Side-chain variation in a minibinder against a DUF6194 domain-containing protein

A binder for this site on a bacterial DUF6194 domain-containing protein faced a chemically mixed surface. Its strands and loops placed aromatic and aliphatic side chains beside charged and polar ones, so covering it meant balancing the benefit of burying nonpolar groups against the cost of stripping water from their neighbours.

The target sequence was: MNESEISQYIIATFEGVDVVVASGDSFFFYNPDRNVPPDHRCMFVTIVTSDINDQFSNLNRPSVFRLNIGIDKQTFRSLFGKPSLPSGSDSAAISGENESSYDFTALDQIMPHPVYGRMFWVCVLNPGEETFETKVRQLLGEAYNLAVSKYKRLAASR

The starting minibinder, 86 residues long, was: MRREFKLGNIKVVITEENGIYRIQLFEREPGSDEFVFVDELEMTREQAEEFVEEQIGPLEKPLEEYLSELAAMAQVFFAVIEAERQ

Modelled complex:
């Protein structure tokens, strides 16, 4: 799956998606009426293509991109477990500070986001068709549902 | 208080005085050592707590334990604002 195919899937599959493009990066929000200001938008996916914001994934390689997905805490912990103790034997780690056990340059591998893992974001570089169909589609749906729930909570608080 | 968060060519500086958090974005050209001020955002402590809580749920620790999260969220906010000016 390439960037364009993933973007088209998201826009065609989920209602109320608002996309912002900045410096070749794509930001996907739930904003059905296009009236929520930037500091309250429910972002749930980004697609990044360069090392401008962080250098963990070496995105300067030709045709390499990173798909980032904001999932809920329970799903994140189901995938990666609890934060490890400082000197524990746990193989699961959460947060960019404790991500030395992951190769963030690897393609087609679902990992905690190297920076935003502390906020329950996951990432995958250039997901293959099987990884996309069996894992990424489910994560995208959960991220979208979470964004919708946040949007409804914010609307109810007025 | 003052904390810096560097990620590649981006630097975010968070300062706090008298309950007011100032979050400043700096950028550098690739290969340069000079970070140039781009934009800033001011928040009360309560606003900063809400900003982080909207993303990760109720805070289990004081806000000072979540300054890296605050910086990351502010970086996204600044990127979106800049994109919409274009």
């Amino acid at each position: 799956m390439n960037e364009s195919e993933i973007s088209q899937y998201i826009i065609a599959t989920f209602e109320g998606v608002d996309v912002v493009v900045a410096s070749g990066d794509s930001f996907f929000f739930y904003n059905p009426d296009r009236n929520v200001p930037p500091d309250h938008r429910c972002m749930f996916v980004t697609i990044v293509t360069s090392d401008i914001n962080d250098q963990f994934s070496n995105l300067n390689r030709p045709s390499v991109f990173r798909l980032n997905i904001g999932i809920d805490k329970q799903t994140f912990r189901s995938l990666f477990g609890k934060p490890s103790l400082p000197s524990g034997s746990d193989s699961a780690a959460i947060s960019g500070e404790n991500e030395s056990s992951y190769d963030f340059t690897a393609l087609d591998q679902i990992m905690p986001h190297p920076v935003y893992g502390r906020m329950f974001w996951v990432c995958v570089l250039n997901p293959g068709e099987e990884t996309f169909e069996t894992k990424v589609r489910q994560l995208l749906g959960e991220a979208y549902n979470l964004a919708v729930s946040k949007y409804k909570r914010l609307a109810a608080s007025r | 208080m003052r904390r810096e968060f560097k990620l590649g060519n981006i630097k975010v500086v968070i300062t706090e005085e008298n309950g007011i958090y100032r979050i400043q974005l700096f950028e550098r050209e690739p290969g340069s050592d000079e970070f140039v001020f781009v934009d800033e955002l001011e928040m009360t402590r309560e606003q900063a707590e809400e900003f982080v809580e909207e993303q990760i749920g109720p805070l289990e620790k004081p806000l000072e334990e979540y300054l890296s999260e605050l910086a990351a969220m502010a970086q996204v906010f600044f990127a979106v604002i800049e994109a919409e000016r274009q």

All structures and binding outcomes were computed, so they are predictions rather than measurements. Each candidate carried one or more swaps in the binder and was compared with the parent sequence, the best design up to that point.

1. The E54L/A79I change was predicted to help binding greatly, and this candidate became the parent sequence. In the binder's first helix, Glu54 had rested against target Leu154, whereas leucine also reached target His40 and Cys42. In the second helix, Ala79 had only grazed target Ala22 and Phe27, while isoleucine settled against Phe27. Both swaps plausibly buried more nonpolar surface, but their contributions could not be separated.

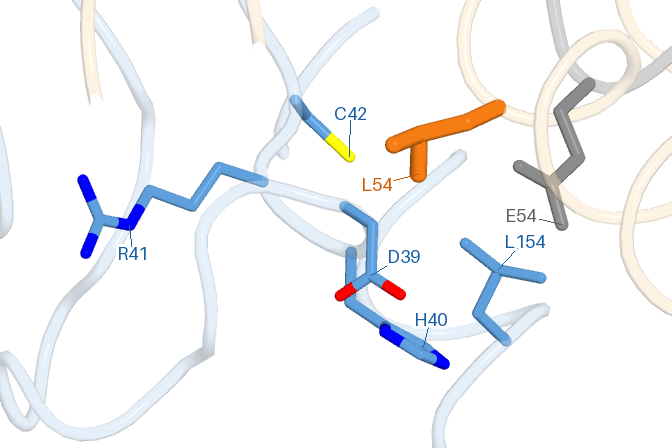
E54L near target His40, Cys42 and Leu154, with the old side chain gray, the new one orange and target residues blue. Each close-up shows one of several predicted models, with close polar atoms joined by dashes; the discussion ignores those that don't recur across predictions.

2. Introducing E53K sharply lowered predicted binding, and the swap was dropped. Glu53, in the binder's first helix, had no persistent target contact, yet the lysine variant could not be placed reliably. Direct contacts did not explain this, although charge reversal may have disturbed longer-range electrostatics.

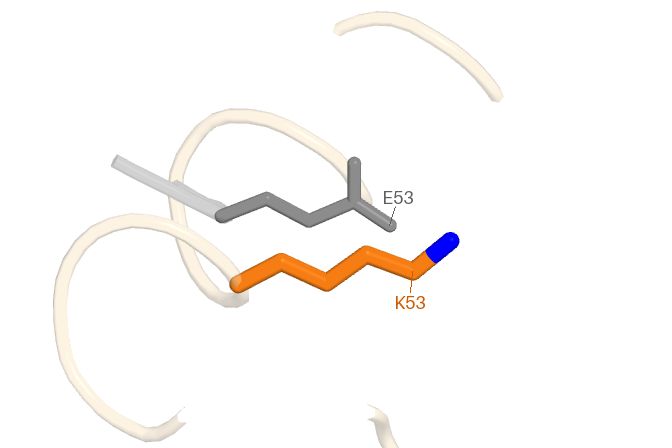
E53K, with no target residue near enough to be drawn.

3. With L7Y/Q75L installed, the binder was predicted to be about equivalent, and the parent sequence stood. Leu7, on the binder's first strand, had touched target Asn53, Asp54 and Val115, of which tyrosine kept only Val115. Gln75, in the second helix, had hydrogen-bonded to target Asn53, which leucine merely brushed. These contacts appeared dispensable here, unless the swaps offset each other.

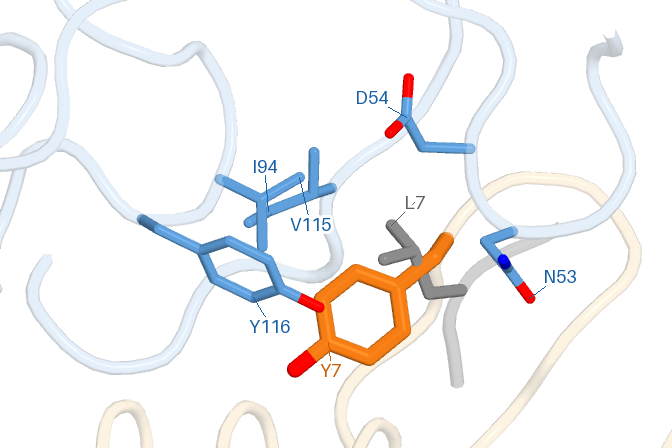
L7Y near target Asn53, Asp54 and Val115.

4. The sequence containing L7E/E84D was modelled as binding far more loosely and was set aside. Binder Leu7 had lain against target Asn53, Asp54 and Val115, and Glu84 in the second helix had formed a salt bridge with target Arg41. The variant gave no trustworthy complex. A new carboxylate near target Asp54, a shorter reach toward Arg41, or both could have been responsible.

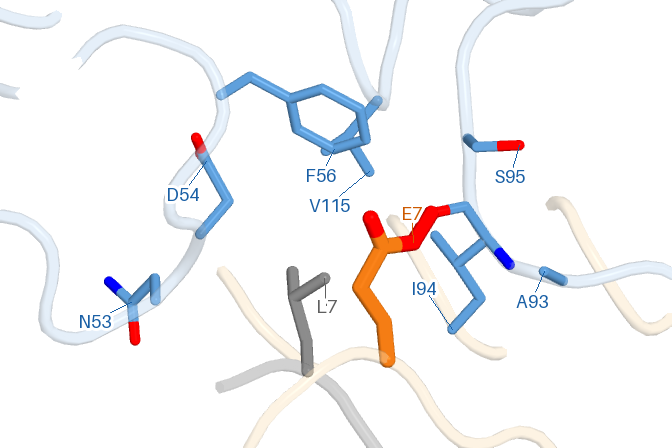
L7E near target Asn53, Asp54, Phe56 and Val115.

5. The Q75F change was roughly neutral for computed binding and was not kept. Phenylalanine leaned against target Asn53, replacing the hydrogen bond from binder Gln75 in what seemed an even trade.

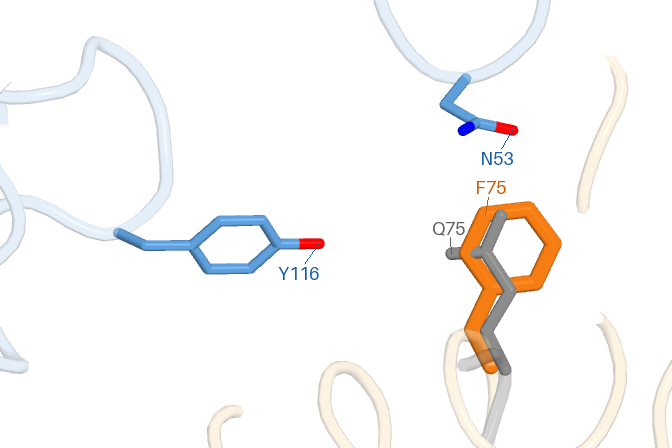
Q75F beside target Asn53 and Tyr116.

6. Introducing I10R raised predicted binding, and the swap was carried forward. On the binder's second strand, Ile10 had scarcely reached target Ile52 and Asn53. Arginine hydrogen-bonded to Asn53, while binder Gln75 lost its own bond to that residue. A long hydrogen-bond donor probably suited this polar loop better than a branched hydrocarbon.

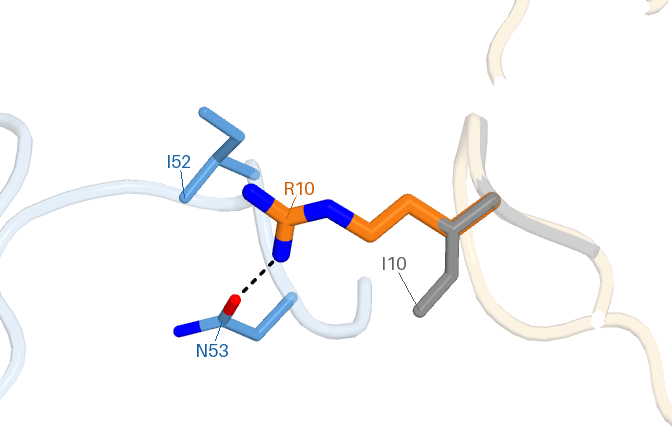
I10R beside target Ile52 and Asn53.

7. With F77L installed, the candidate was a superior binder in the model and became the parent sequence. Both side chains at this second-helix position met target Pro38 and Asp39. Elsewhere, binder Gln55 gained packing against target Trp121 and binder Ala72 gained a backbone hydrogen bond to target Tyr116, although binder Ala83 drew away from target Ala22. The smaller leucine may have let the helices seat more comfortably.

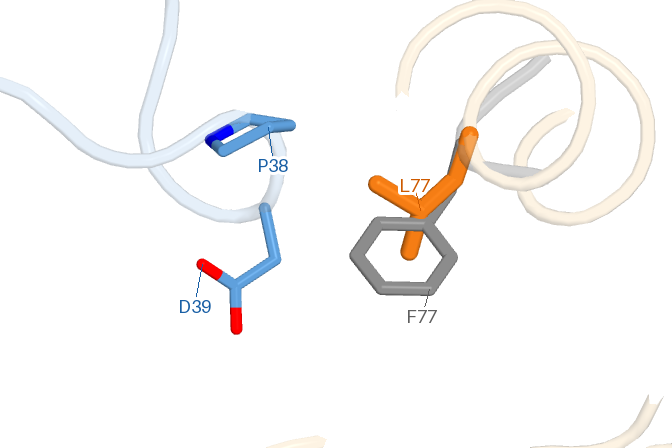
F77L beside target Pro38 and Asp39.

8. The sequence containing M73N was predicted to bind much more loosely and was discarded. Met73, in the binder's second helix, had nestled against target Met119, which asparagine hardly reached. The newly gained packing against target Trp121 and backbone bond to target Tyr116 also disappeared. A short polar amide was apparently a poor substitute for a flexible hydrophobic chain.

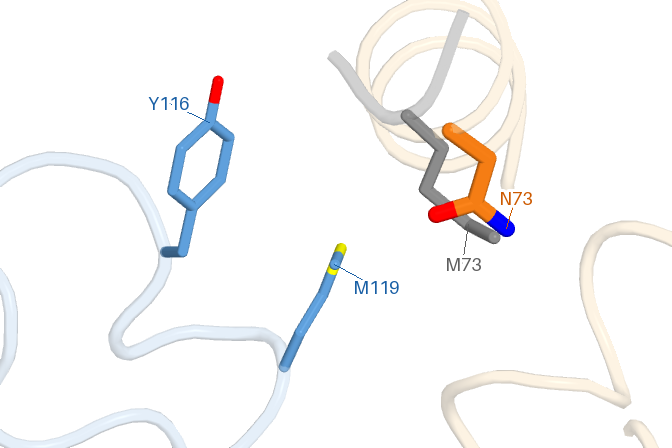
M73N near target Tyr116 and Met119.

9. The I56L change made little difference to modelled binding, so the parent sequence was retained. Isoleucine and leucine at this first-helix position both contacted target Met119, suggesting tolerance of either branching pattern.

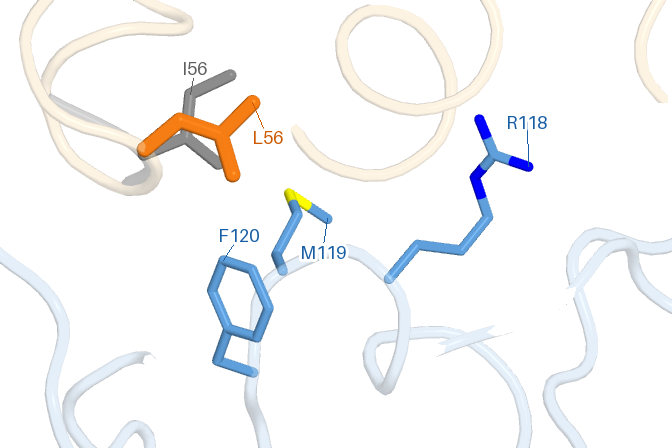
I56L near target Arg118, Met119 and Phe120.

10. Introducing V80F/A83W greatly lowered predicted binding, and neither second-helix swap was kept. Binder Val80 had touched target Val20, Phe29 and Pro38, and phenylalanine added Phe27, Arg41 and Met43. Tryptophan pressed against target Val20 and Val21, which binder Ala83 had only skimmed. However, binder Gln55 lost its hydrogen bonds to target Trp121 and the Met43 backbone, along with its packing against Trp121. The combined bulk may have shifted the binder, buying local contact at the expense of fit elsewhere.

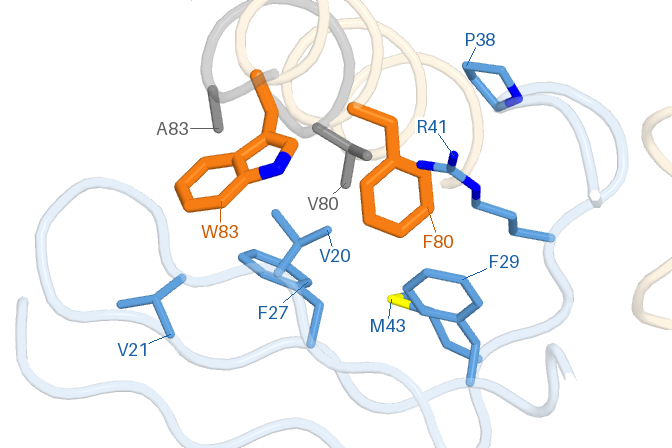
V80F/A83W among target Val20, Val21, Phe27, Phe29 and Pro38.

11. With V80I installed, the binder was computed to be about equivalent, and valine stayed. Isoleucine preserved the contacts with target Val20, Phe29 and Pro38 and added Phe27. This hydrophobic patch seemed to accept an extra carbon without rewarding it.

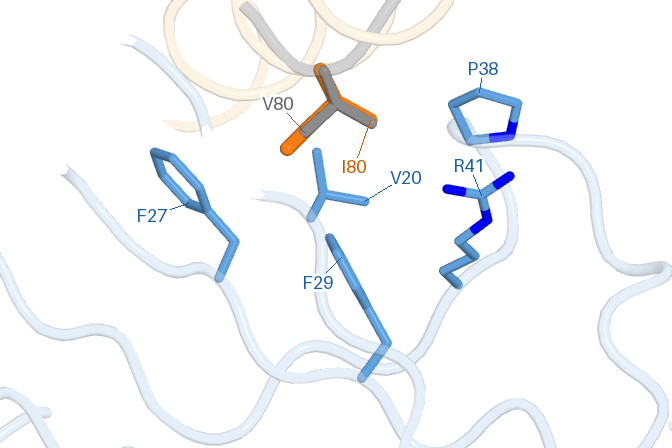
V80I among target Val20, Phe27, Phe29 and Pro38.

12. The sequence containing E69R was expected to bind far more loosely and was dropped. Glu69, in the binder's second helix, had formed a salt bridge with target Arg118 and touched target Met119. With arginine, no dependable binding arrangement emerged, plausibly because attraction had turned into repulsion between like charges.

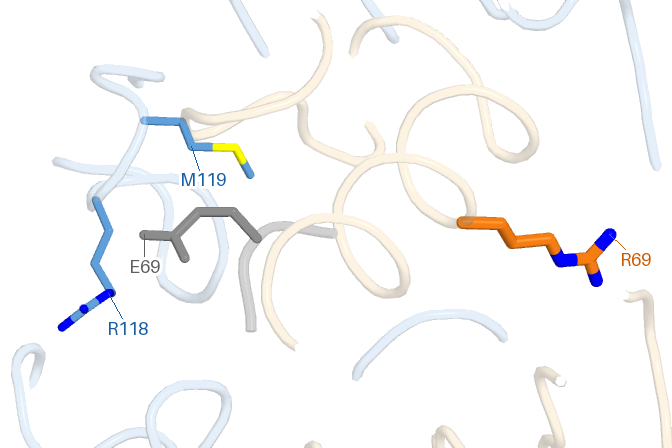
E69R, superimposed on the parent sequence's pose, near target Arg118 and Met119.

13. The S68D/Q75I change helped predicted binding, and both second-helix swaps entered the parent sequence. Binder Ser68 had grazed target Arg118, and aspartate only brushed Arg118 and Ser89. Binder Gln75 by then had no stable partner, and isoleucine lightly touched target Tyr116. Binder Ile56 and Val76 gained contact with target Phe120 and Tyr116, respectively, while binder Gln55 lost its bond to the target Met43 backbone and its packing against Trp121. Charge complementarity or subtle repacking may have contributed, but neither swap was tested alone.

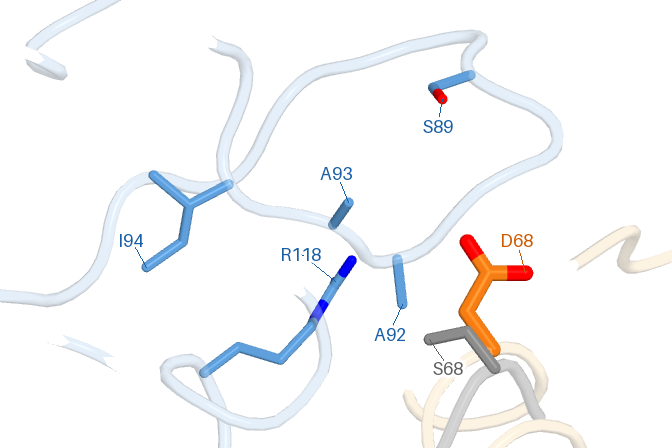
S68D near target Ser89, Ala92 and Arg118.

14. Introducing L7Y/F51L lowered modelled binding, and the candidate was set aside. Replacing binder Leu7 again kept contact with target Val115 but lost Asp54, while leucine, like Phe51 in the first helix, met target Asp39. Despite new contacts with target Ile52, binder Ala72 lost its hydrogen bond to target Tyr116, and binder Val76 parted from target Phe27 and Tyr116. This loosening of the second helix may explain the decline, which could not be assigned to either swap.

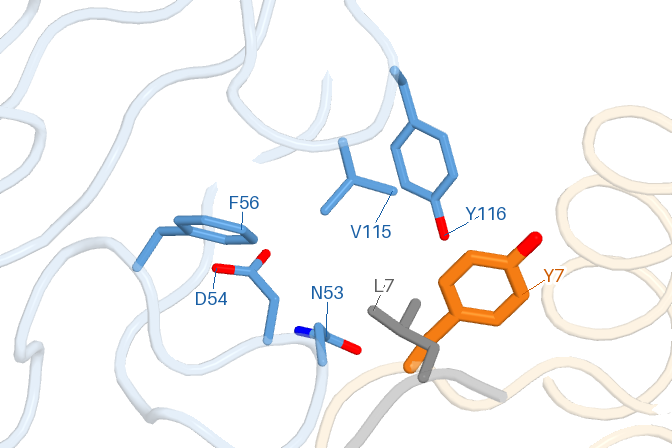
L7Y near target Asp54, Val115 and Tyr116.

15. With F51L/V80I installed, the binder was predicted to be about equivalent, leaving the parent sequence unchanged. Binder Leu51 only skimmed target Asp39, where phenylalanine had packed, and binder Ile80 met the same target residues as valine. Both positions appeared to tolerate these hydrophobic exchanges, at least together.

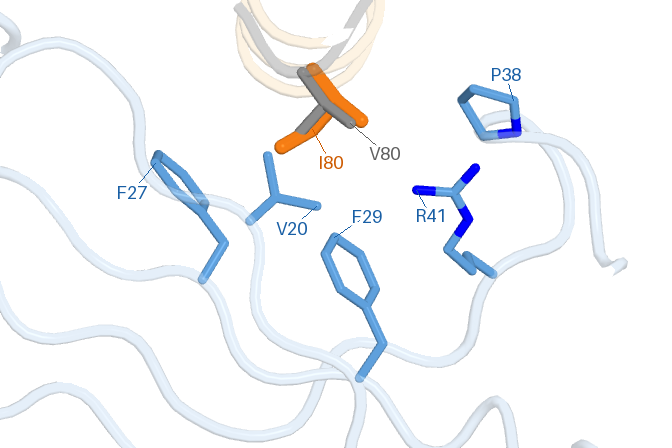
V80I near target Val20, Phe27, Phe29 and Pro38.

The best design overall was candidate 13, which carried I10R/E54L/S68D/Q75I/F77L/A79I. It was predicted to bind far better than the starting sequence, through a confidently modelled interface.

Its sequence was: MRREFKLGNRKVVITEENGIYRIQLFEREPGSDEFVFVDELEMTREQAEEFVELQIGPLEKPLEEYLDELAAMAIVLFIVIEAERQ

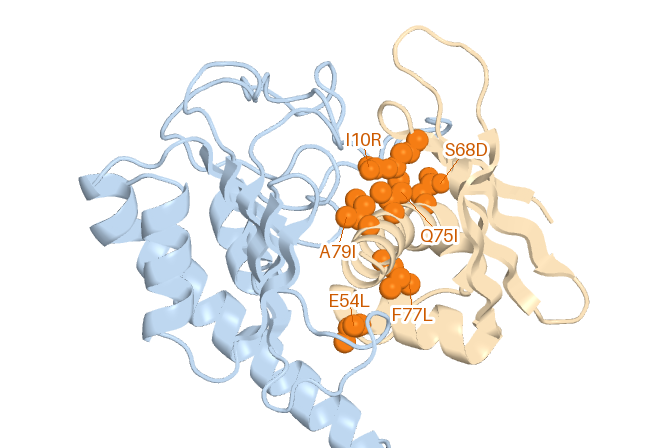
The whole final complex, with the target pale blue, the binder pale orange and side chains differing from the start as orange spheres.

The predictions favored a hydrophobic face on the binder's second helix: Met73 against target Met119, Val76 against target Phe27, Met43 and Tyr116, Ile79 against target Phe27, and valine or isoleucine at position 80 against target Val20, Phe27, Phe29 and Pro38. Leucine was preferred to phenylalanine at binder position 77. On the first helix, they favored aliphatic side chains at positions 54 and 56, with Gln55 hydrogen-bonded to target Trp121.

Around this core, the preferred binder offered Glu69 to target Arg118, Glu84 to target Arg41 and Arg10 to target Asn53, and kept Leu7 against target Val115. Binder position 75 was permissive, and E54L/A79I and S68D/Q75I were supported only as pairs. The predictions argued against charge reversal at binder positions 53 and 69, a short polar residue at 73, large aromatics at 80 and 83 together, and the combinations L7E/E84D and L7Y/F51L.